Side-chain changes in a nanobody against an ArsR-type helix-turn-helix protein

Target, an HTH arsR-type domain-containing protein from Pseudomonadota: MQADPLDTTYRALGDPSRRAMLQHLAHSRSLTVSELAAPLPIALPTVLKHLGVLERAHLVCRKKTGRTVMVTLAPAAMAEAMAWLERTEKFWTSRLDRLAETIPTARSPVLSPPTKESS

Starting nanobody (VHH): QVQLVESGGGLVQAGGSLRLSCAASGYLSDDYIVGWFRQAPGKEREGVAAMMLSDGLALYADSVKGRFTISRDKGKNTVYLQMDSLKPEDTATYYCAALEDEYYDDDYIHWGQGTQVTVSS

Structure prediction before any mutation:
């Protein structure tokens, strides 16, 4: 039984240190493992564990070039998770807006521009 | 459950070398991460080195980079810390620790009892 890829992604994002690692990579694009570890107030073995969790979630990639291991954000890694969140939010917002705009009337014309969409 | 025993500590002159061993009593599968920590009197315990057993990826504290090397002998179920160019500030009790790389974020660290390293000037 394999975990749902979406579950794996959200599980990987559920830790503050792992989110900090991803933010650091987003700003710097590519870091050695040592550079990724340096600002974190956690033990060295825990840094390596977090890297493993992020890799298994396909959120980061490692590339060994000679003796150096570089870490980068994986291409489109969060796309499915972001798409799910966006669809869910827009579906909910859109249903509420359309319901408010499509009130049936027996004798009155339909009026009003659509309501302002929230993010 | 893994149990860890450190050995190889001792007294050494500055500039010398020691090799610490961390022998495991249970099988150390490739899912483990092994680290070395040290604690000098009056100081907080600090991480020195760590290694993913799956592929040998290692990480070192800045204070020991280029002087210390972590390695594994899978056949002997043992992880080593080779300490070269030792300095008096390396004097501490050294502990090994094993962390199973579990998918569920459940962190459980197995500690050894420690071995003393003393570096004289």
């Amino acid at each position: 039984m394999q975990a749902d890829p979406l579950d794996t992604t959200y599980r990987a994002l559920g830790d503050p240190s792992r989110r900090a690692m991803l933010q650091h990579l987003a700003h710097s694009r590519s870091l050695t493992v040592s550079e990724l570890a340096a600002p974190l107030p956690i033990a060295l073995p825990t840094v390596l564990k977090h890297l493993g969790v992020l890799e298994r979630a396909h959120l980061v990639c490692r590339k060994k070039t000679g003796r150096t291991v570089m870490v980068t954000l994986a291409p489109a890694a969060m796309a499915e998770a972001m798409a799910w969140l966006e669809r869910t939010e827009k579906f909910w917002t859109s249903r509420l807006d359309r319901l408010a705009e499509t009130i049936p009337t027996a004798r009155s014309p339909v009026l009003s521009p659509p309501t302002k969409e929230s993010s | 459950q893994v149990q860890l025993v450190e050995s190889g500590g001792g007294l050494v002159q500055a500039g010398g070398s020691l090799r610490l061993s961390c022998a495991a009593s249970g099988y150390l599968s490739d899912d483990y991460i092994v680290g070395w920590f040290r604690q000098a009197p009056g100081k907080e315990r600090e991480g020195v080195a760590a290694m993913m057993l799956s592929d040998g990826l290692a990480l070192y504290a800045d204070s020991v980079k280029g002087r210390f090397t972590i390695s594994r002998d899978k056949g002997k179920n043992t992880v080593y810390l080779q300490m070269d160019s030792l300095k008096p500030e390396d004097t501490a009790t050294y502990y090994c620790a094993a962390l199973e790389d579990e998918y569920y974020d459940d962190d459980y660290i197995h500690w050894g009892q420690g071995t003393q390293v003393t570096v004289s000037s």

The site is mostly helical. On the target, Val33, Ala37, Leu44, Pro45, Val47 and Leu48 form a hydrophobic patch, with basic Lys49, Arg56 and Arg62 nearby. The nanobody starts with CDR2 against the patch and CDR3 reaching toward Lys49 and Arg56. Numbering is sequential along each chain, not by an antibody scheme.

All structures and outcomes here are computed, with interface scores standing in for experiments. Each design is compared with the parent, the best design up to that point.

Design 1. Leu59Glu + Asp106Glu is far inferior by the score and is dropped. Leu59 in CDR2 covers target Val33, Ser34, Ala37, Leu44, Val47 and Leu48, whereas Asp106 in CDR3 has no consistent partner. The variant cannot be placed reliably. Burying a carboxylate in the hydrophobic patch is the likelier cause, though neither change is tested alone.

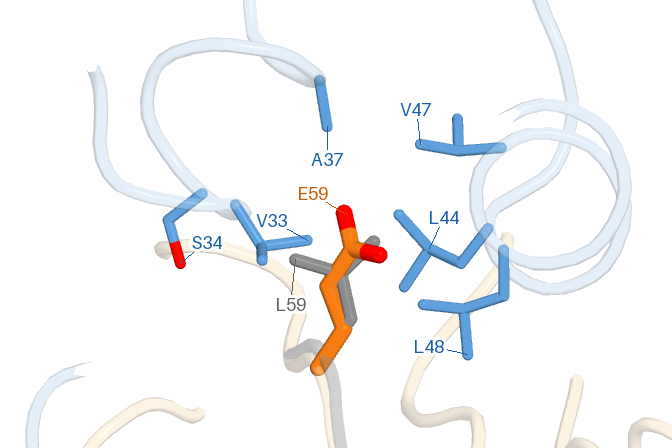
Leu59Glu, overlaid on the parent's pose near target Val33, Leu44 and Leu48, with the old side chain gray, the new one orange and target residues blue. These views use one predicted model apiece and draw its polar contacts as dashes; the discussion ignores those that don't recur across predictions.

Design 2. Gly35Met + Leu57Val also scores far below the parent, which stays. Gly35 in CDR1 just grazes target Pro45, and Leu57 in CDR2 rests against target Val33, Leu48, Arg62 and Val69. No dependable pose emerges. Methionine may crowd a spot that had no side chain, or the shorter valine may fall short of leucine's partners.

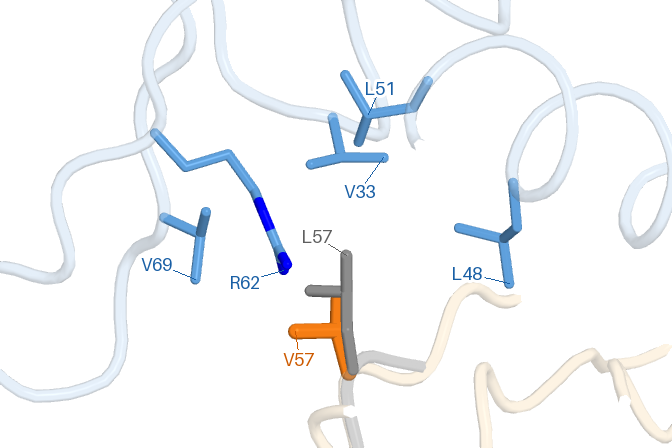
Leu57Val, overlaid on the parent's pose near target Val33, Leu48, Arg62 and Val69.

Design 3. Tyr104Gln + Ile109Phe, both in CDR3, is superior by the score and becomes the parent. Position 104 trades contact with target Arg11 for a backbone hydrogen bond to target Lys49. Phe109 reaches target Pro45, which isoleucine did not steadily touch, while binder Asp107 loses its packing against Lys49. Aromatic rings sit well against proline, but the credit cannot be divided.

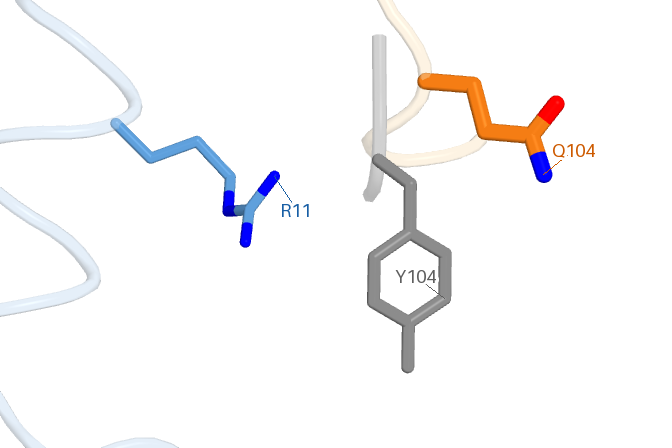
Tyr104Gln, shown with target Arg11.

Design 4. Met52Arg + Glu102Asn is superior to the parent and is carried forward. In CDR2, Met52 simply lies against target Leu48; arginine hydrogen-bonds to that residue's backbone and forms a salt bridge with target Glu55, despite nearing the like charge of target Arg62. In CDR3, Asn102 turns a marginal contact with target Lys49 into a hydrogen bond. Either set of polar contacts could account for the gain.

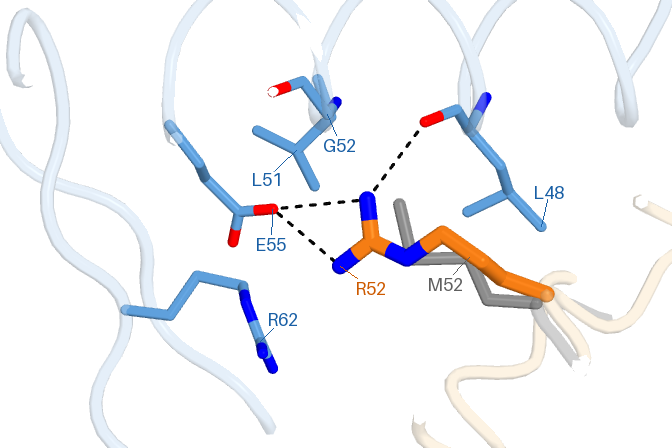
Met52Arg, shown with target Leu48, Glu55 and Arg62.

Design 5. With Leu59Ser + Phe109Tyr the score is far inferior, and the parent stands. Of leucine's partners in the target patch, serine keeps only Val33. Tyr109 still meets target Pro45 and adds hydrogen bonds to target Thr46, while binder Asp107 loses its own bond to Thr46. Stripping the patch of its hydrophobic cover probably dominates, consistent with design 1.

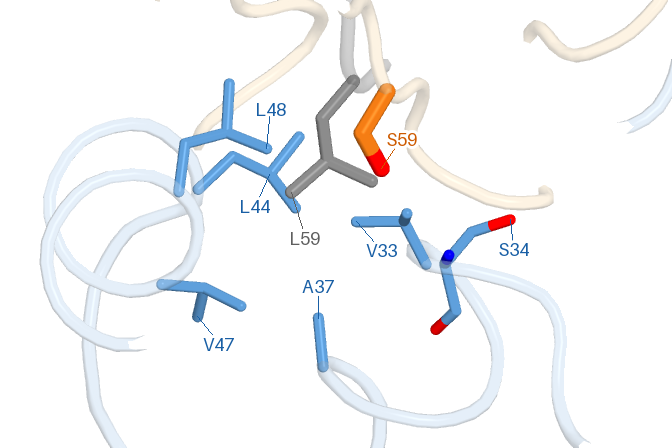
Leu59Ser, shown with target Val33, Ala37, Leu44, Val47 and Leu48.

Design 6. Asn102Gly + Gln104Tyr scores level with the parent and is not kept. Gly102 gives up the hydrogen bond to target Lys49 but bonds to target Arg56 through its backbone. Tyr104 retains the backbone bond to Lys49, so that bond does not require glutamine. Binder Glu100 gains a backbone bond to Lys49, and binder Tyr103 loses its contacts with target Arg11, Val53 and Arg56. These exchanges appear to cancel.

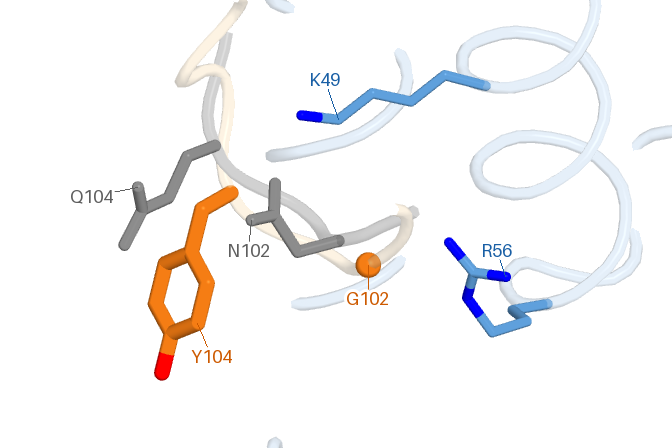
Asn102Gly + Gln104Tyr, shown with target Lys49 and Arg56.

Design 7. Glu100Asp, a single change in CDR3, is far inferior by the score and is discarded. Glu100 only brushes target Lys49, yet shortening it by one methylene leaves the complex without a trustworthy pose. The contacts do not explain this; an effect on loop shape is possible.

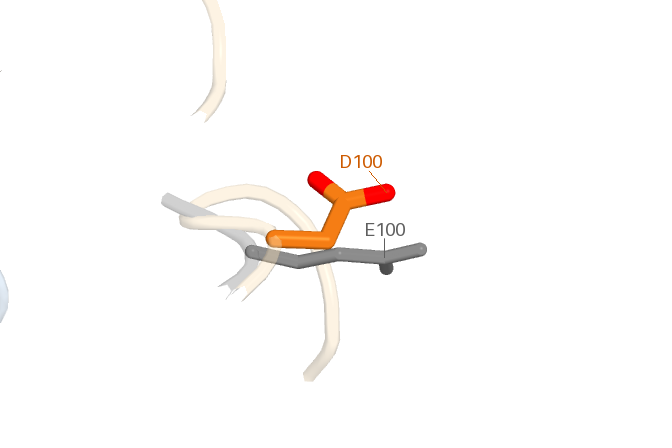
Glu100Asp, overlaid on the parent's pose, with no target residue close enough to draw.

Design 8. Ala50Thr + Leu57Phe, both in CDR2, falls far below the parent and is set aside. Ala50 fits against target Leu44 and Pro45, and Leu57 against target Val33, Leu48 and Val69. The variant's placement is uncertain. Both changes add bulk, so crowding is plausible, but either could be responsible.

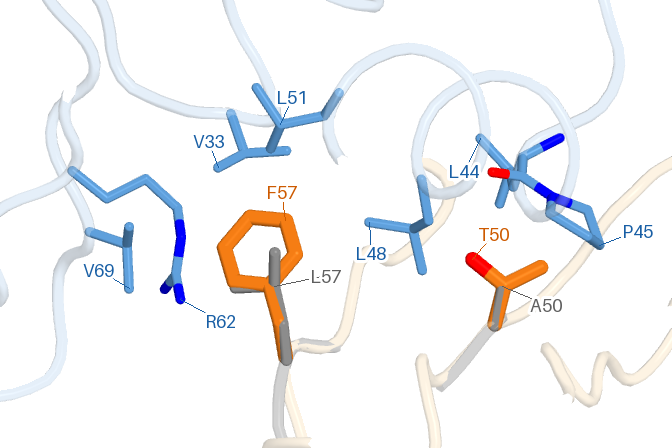
Ala50Thr + Leu57Phe, overlaid on the parent's pose near target Val33, Leu44, Pro45 and Leu48.

Design 9. Asn102Thr leaves the score essentially unchanged, and the parent remains. The hydrogen bond to target Lys49 gives way to faint contact with Lys49, Val53 and Arg56. As in design 6, that bond seems dispensable.

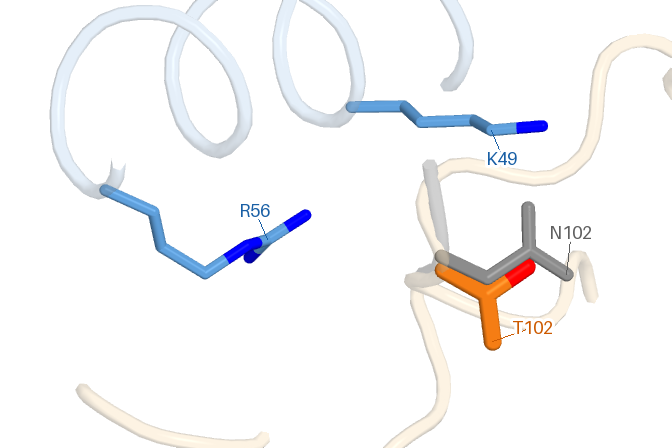
Asn102Thr, shown with target Lys49 and Arg56.

Design 10. Tyr103Asp in CDR3 is superior by the score and becomes the parent. Tyrosine lies against target Arg11, Val53 and Arg56 and hydrogen-bonds to the last; aspartate replaces all this with a salt bridge to Arg56. Binder Asn102 gains a backbone bond to Arg56, and binder Asp107 loses its bond to target Thr46. The gain belongs to this one change, suggesting that this basic surface prefers a complementary charge to an aromatic ring.

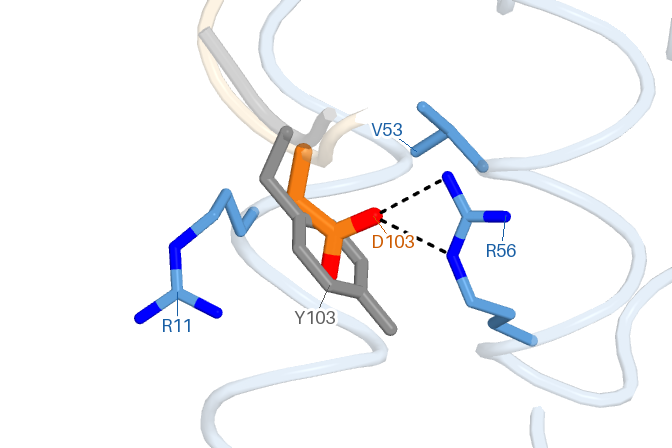
Tyr103Asp, shown with target Arg11, Val53 and Arg56.

Design 11. Asp106Asn is neither superior nor inferior, and is not adopted. Aspartate hardly reaches target Lys49, whereas asparagine bonds to it through both backbone and side chain. The new bonds may merely offset the loss of negative charge beside a basic surface.

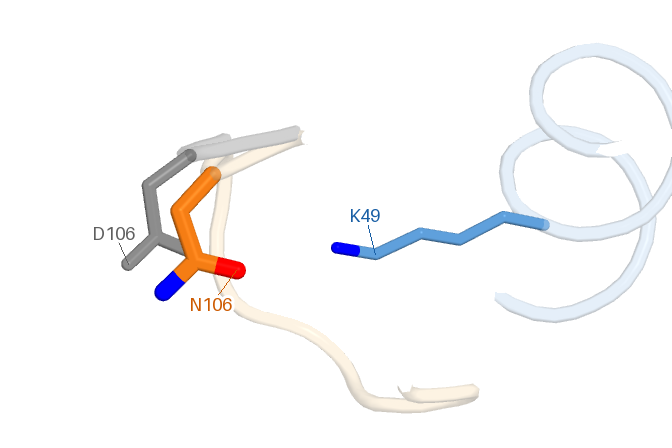
Asp106Asn, shown with target Lys49.

Design 12. Asn102Asp + Phe109Leu roughly ties with the parent, which is retained. Asp102 forms a salt bridge in place of the hydrogen bond to target Lys49 and keeps its backbone bond to target Arg56. Binder Glu100 gains a backbone bond to Lys49, but Leu109 only skims target Pro45. Better charge pairing may balance poorer packing, or neither may matter much.

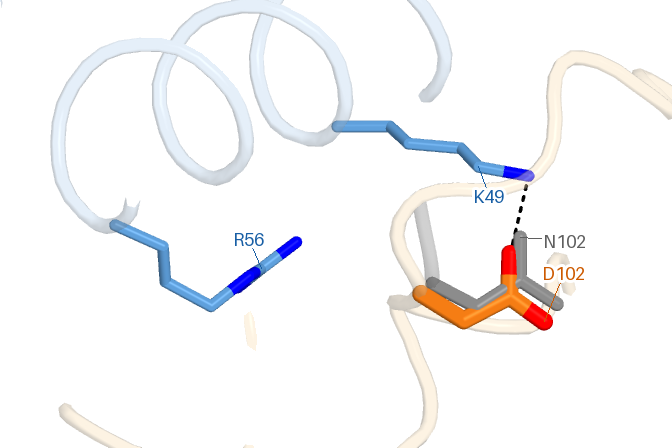
Asn102Asp, shown with target Lys49 and Arg56.

Design 13. Glu100Arg gives a far inferior score and is dropped. Arginine, like glutamate, makes only glancing contact with target Lys49. Charge reversal might hurt, but aspartate keeps the charge and also fares badly, so charge alone cannot explain this position. Glutamate may instead support the conformation of CDR3.

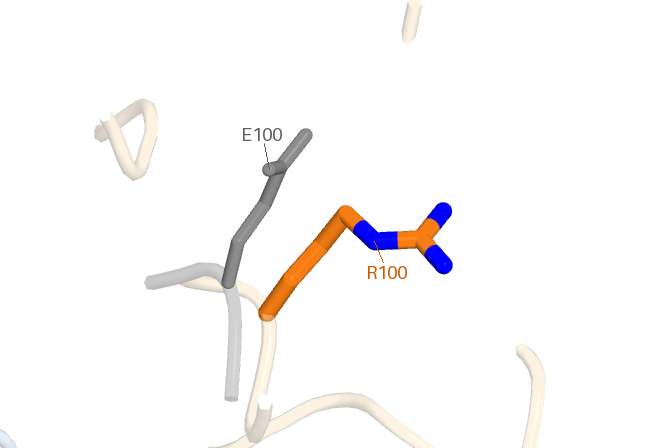
Glu100Arg, with no target residue close enough to draw.

Design 14. For Leu99Tyr + Asp103Asn, both in CDR3, the score is far inferior, so the parent stays. Leu99 touches target Pro45 and Lys49; tyrosine keeps only Pro45. Neutral Asn103 loses the salt bridge to target Arg56, and binder Asp107 loses its bridge to Lys49. Weaker pairing with both basic residues is a likely cause, though the changes are not separated.

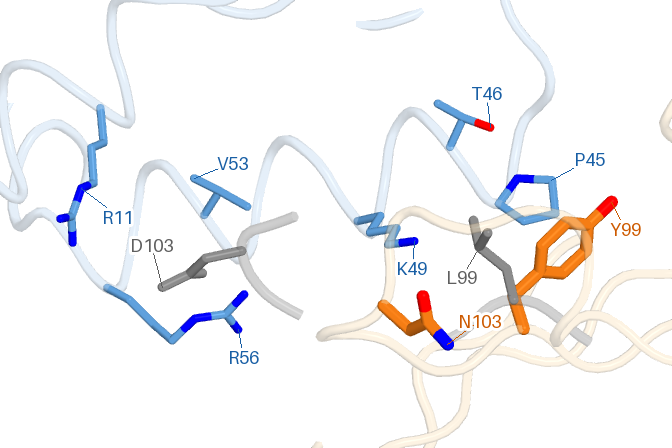
Leu99Tyr + Asp103Asn, shown with target Pro45, Lys49 and Arg56.

Design 15. Asp55Trp + Leu99Glu is far inferior to the parent and is not kept. In CDR2, Trp55 exchanges a salt bridge with target Arg62 for packing and hydrogen bonds with target Glu55 and Arg62. Glu99 gives up leucine's packing against target Pro45 and Lys49 to form a bridge with Lys49, and binder Asp106 replaces Asp107 as another partner of that lysine. Binder Arg52 now leans on target Leu48 without its backbone bond and nears the like charge of target Arg56. The new contacts apparently cannot repay those lost.

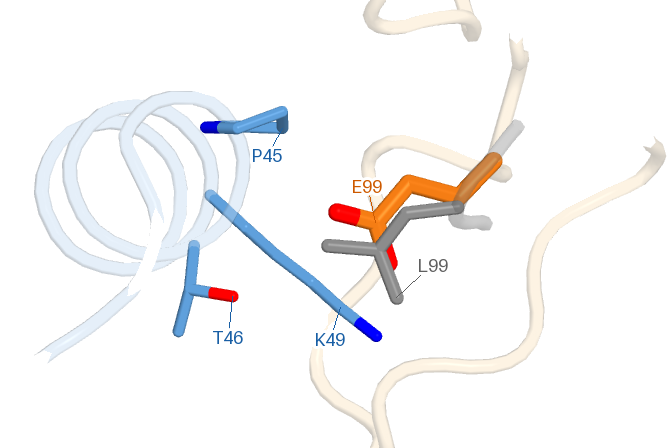
Leu99Glu, shown with target Pro45, Thr46 and Lys49.

Design 16. Asp55Glu + Asp101Val scores far below the parent and is discarded. Binder Glu55 preserves the salt bridge to target Arg62, but Val101 in CDR3 loses the one to target Arg56. Binder Asn102 also loses its bonds to target Lys49 and Arg56, while binder Asp107 regains one to target Thr46. Removing the charge at 101 is the likelier cause, although it is not isolated.

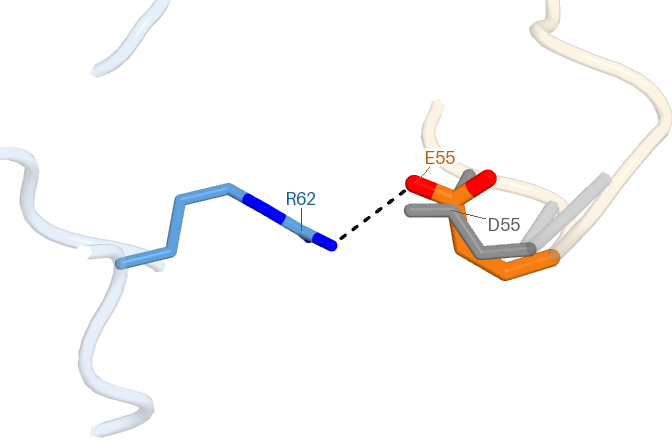
Asp55Glu, shown with target Arg62.

The best overall is design 10, which carries Met52Arg + Glu102Asn + Tyr103Asp + Tyr104Gln + Ile109Phe. It is far superior to the start by the score, and its interface is predicted with confidence.

Final sequence: QVQLVESGGGLVQAGGSLRLSCAASGYLSDDYIVGWFRQAPGKEREGVAAMRLSDGLALYADSVKGRFTISRDKGKNTVYLQMDSLKPEDTATYYCAALEDNDQDDDYFHWGQGTQVTVSS

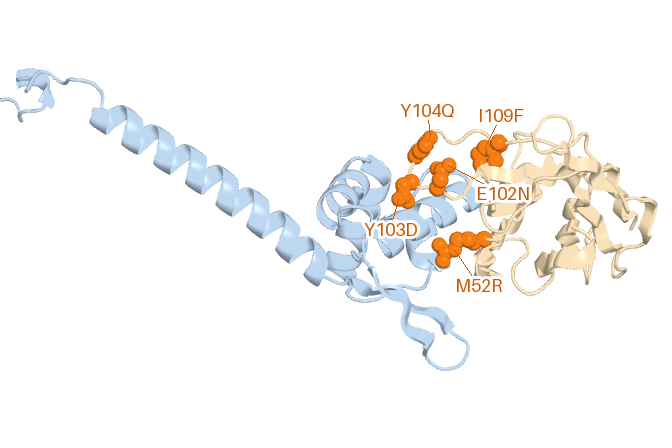
The final complex, with the target pale blue, the binder pale orange and side chains that differ from the start as orange spheres.

The predictions favor a close-fitting hydrophobic core: binder Leu59 and Leu57 over the target patch, a small Ala50 against target Leu44 and Pro45, and Ile33, Phe37, Leu99 and Phe109 around that proline. Around it they favor complementary charges. Binder Asp101 and Asp103 pair with target Arg56, Asp107 with Lys49, Asp55 with Arg62 and Asp105 with Arg18, while binder Arg52 pairs with target Glu55. Of these, only Asp103 is supported by a single change.

Binder positions 102, 104 and 106 look tolerant, and extra bonds to target Lys49 do not reliably raise the score. The predictions argue against polar residues at 59, resizing the core side chains, neutralizing 101 or 103, and replacing Glu100, which matters despite its slight contact with the target.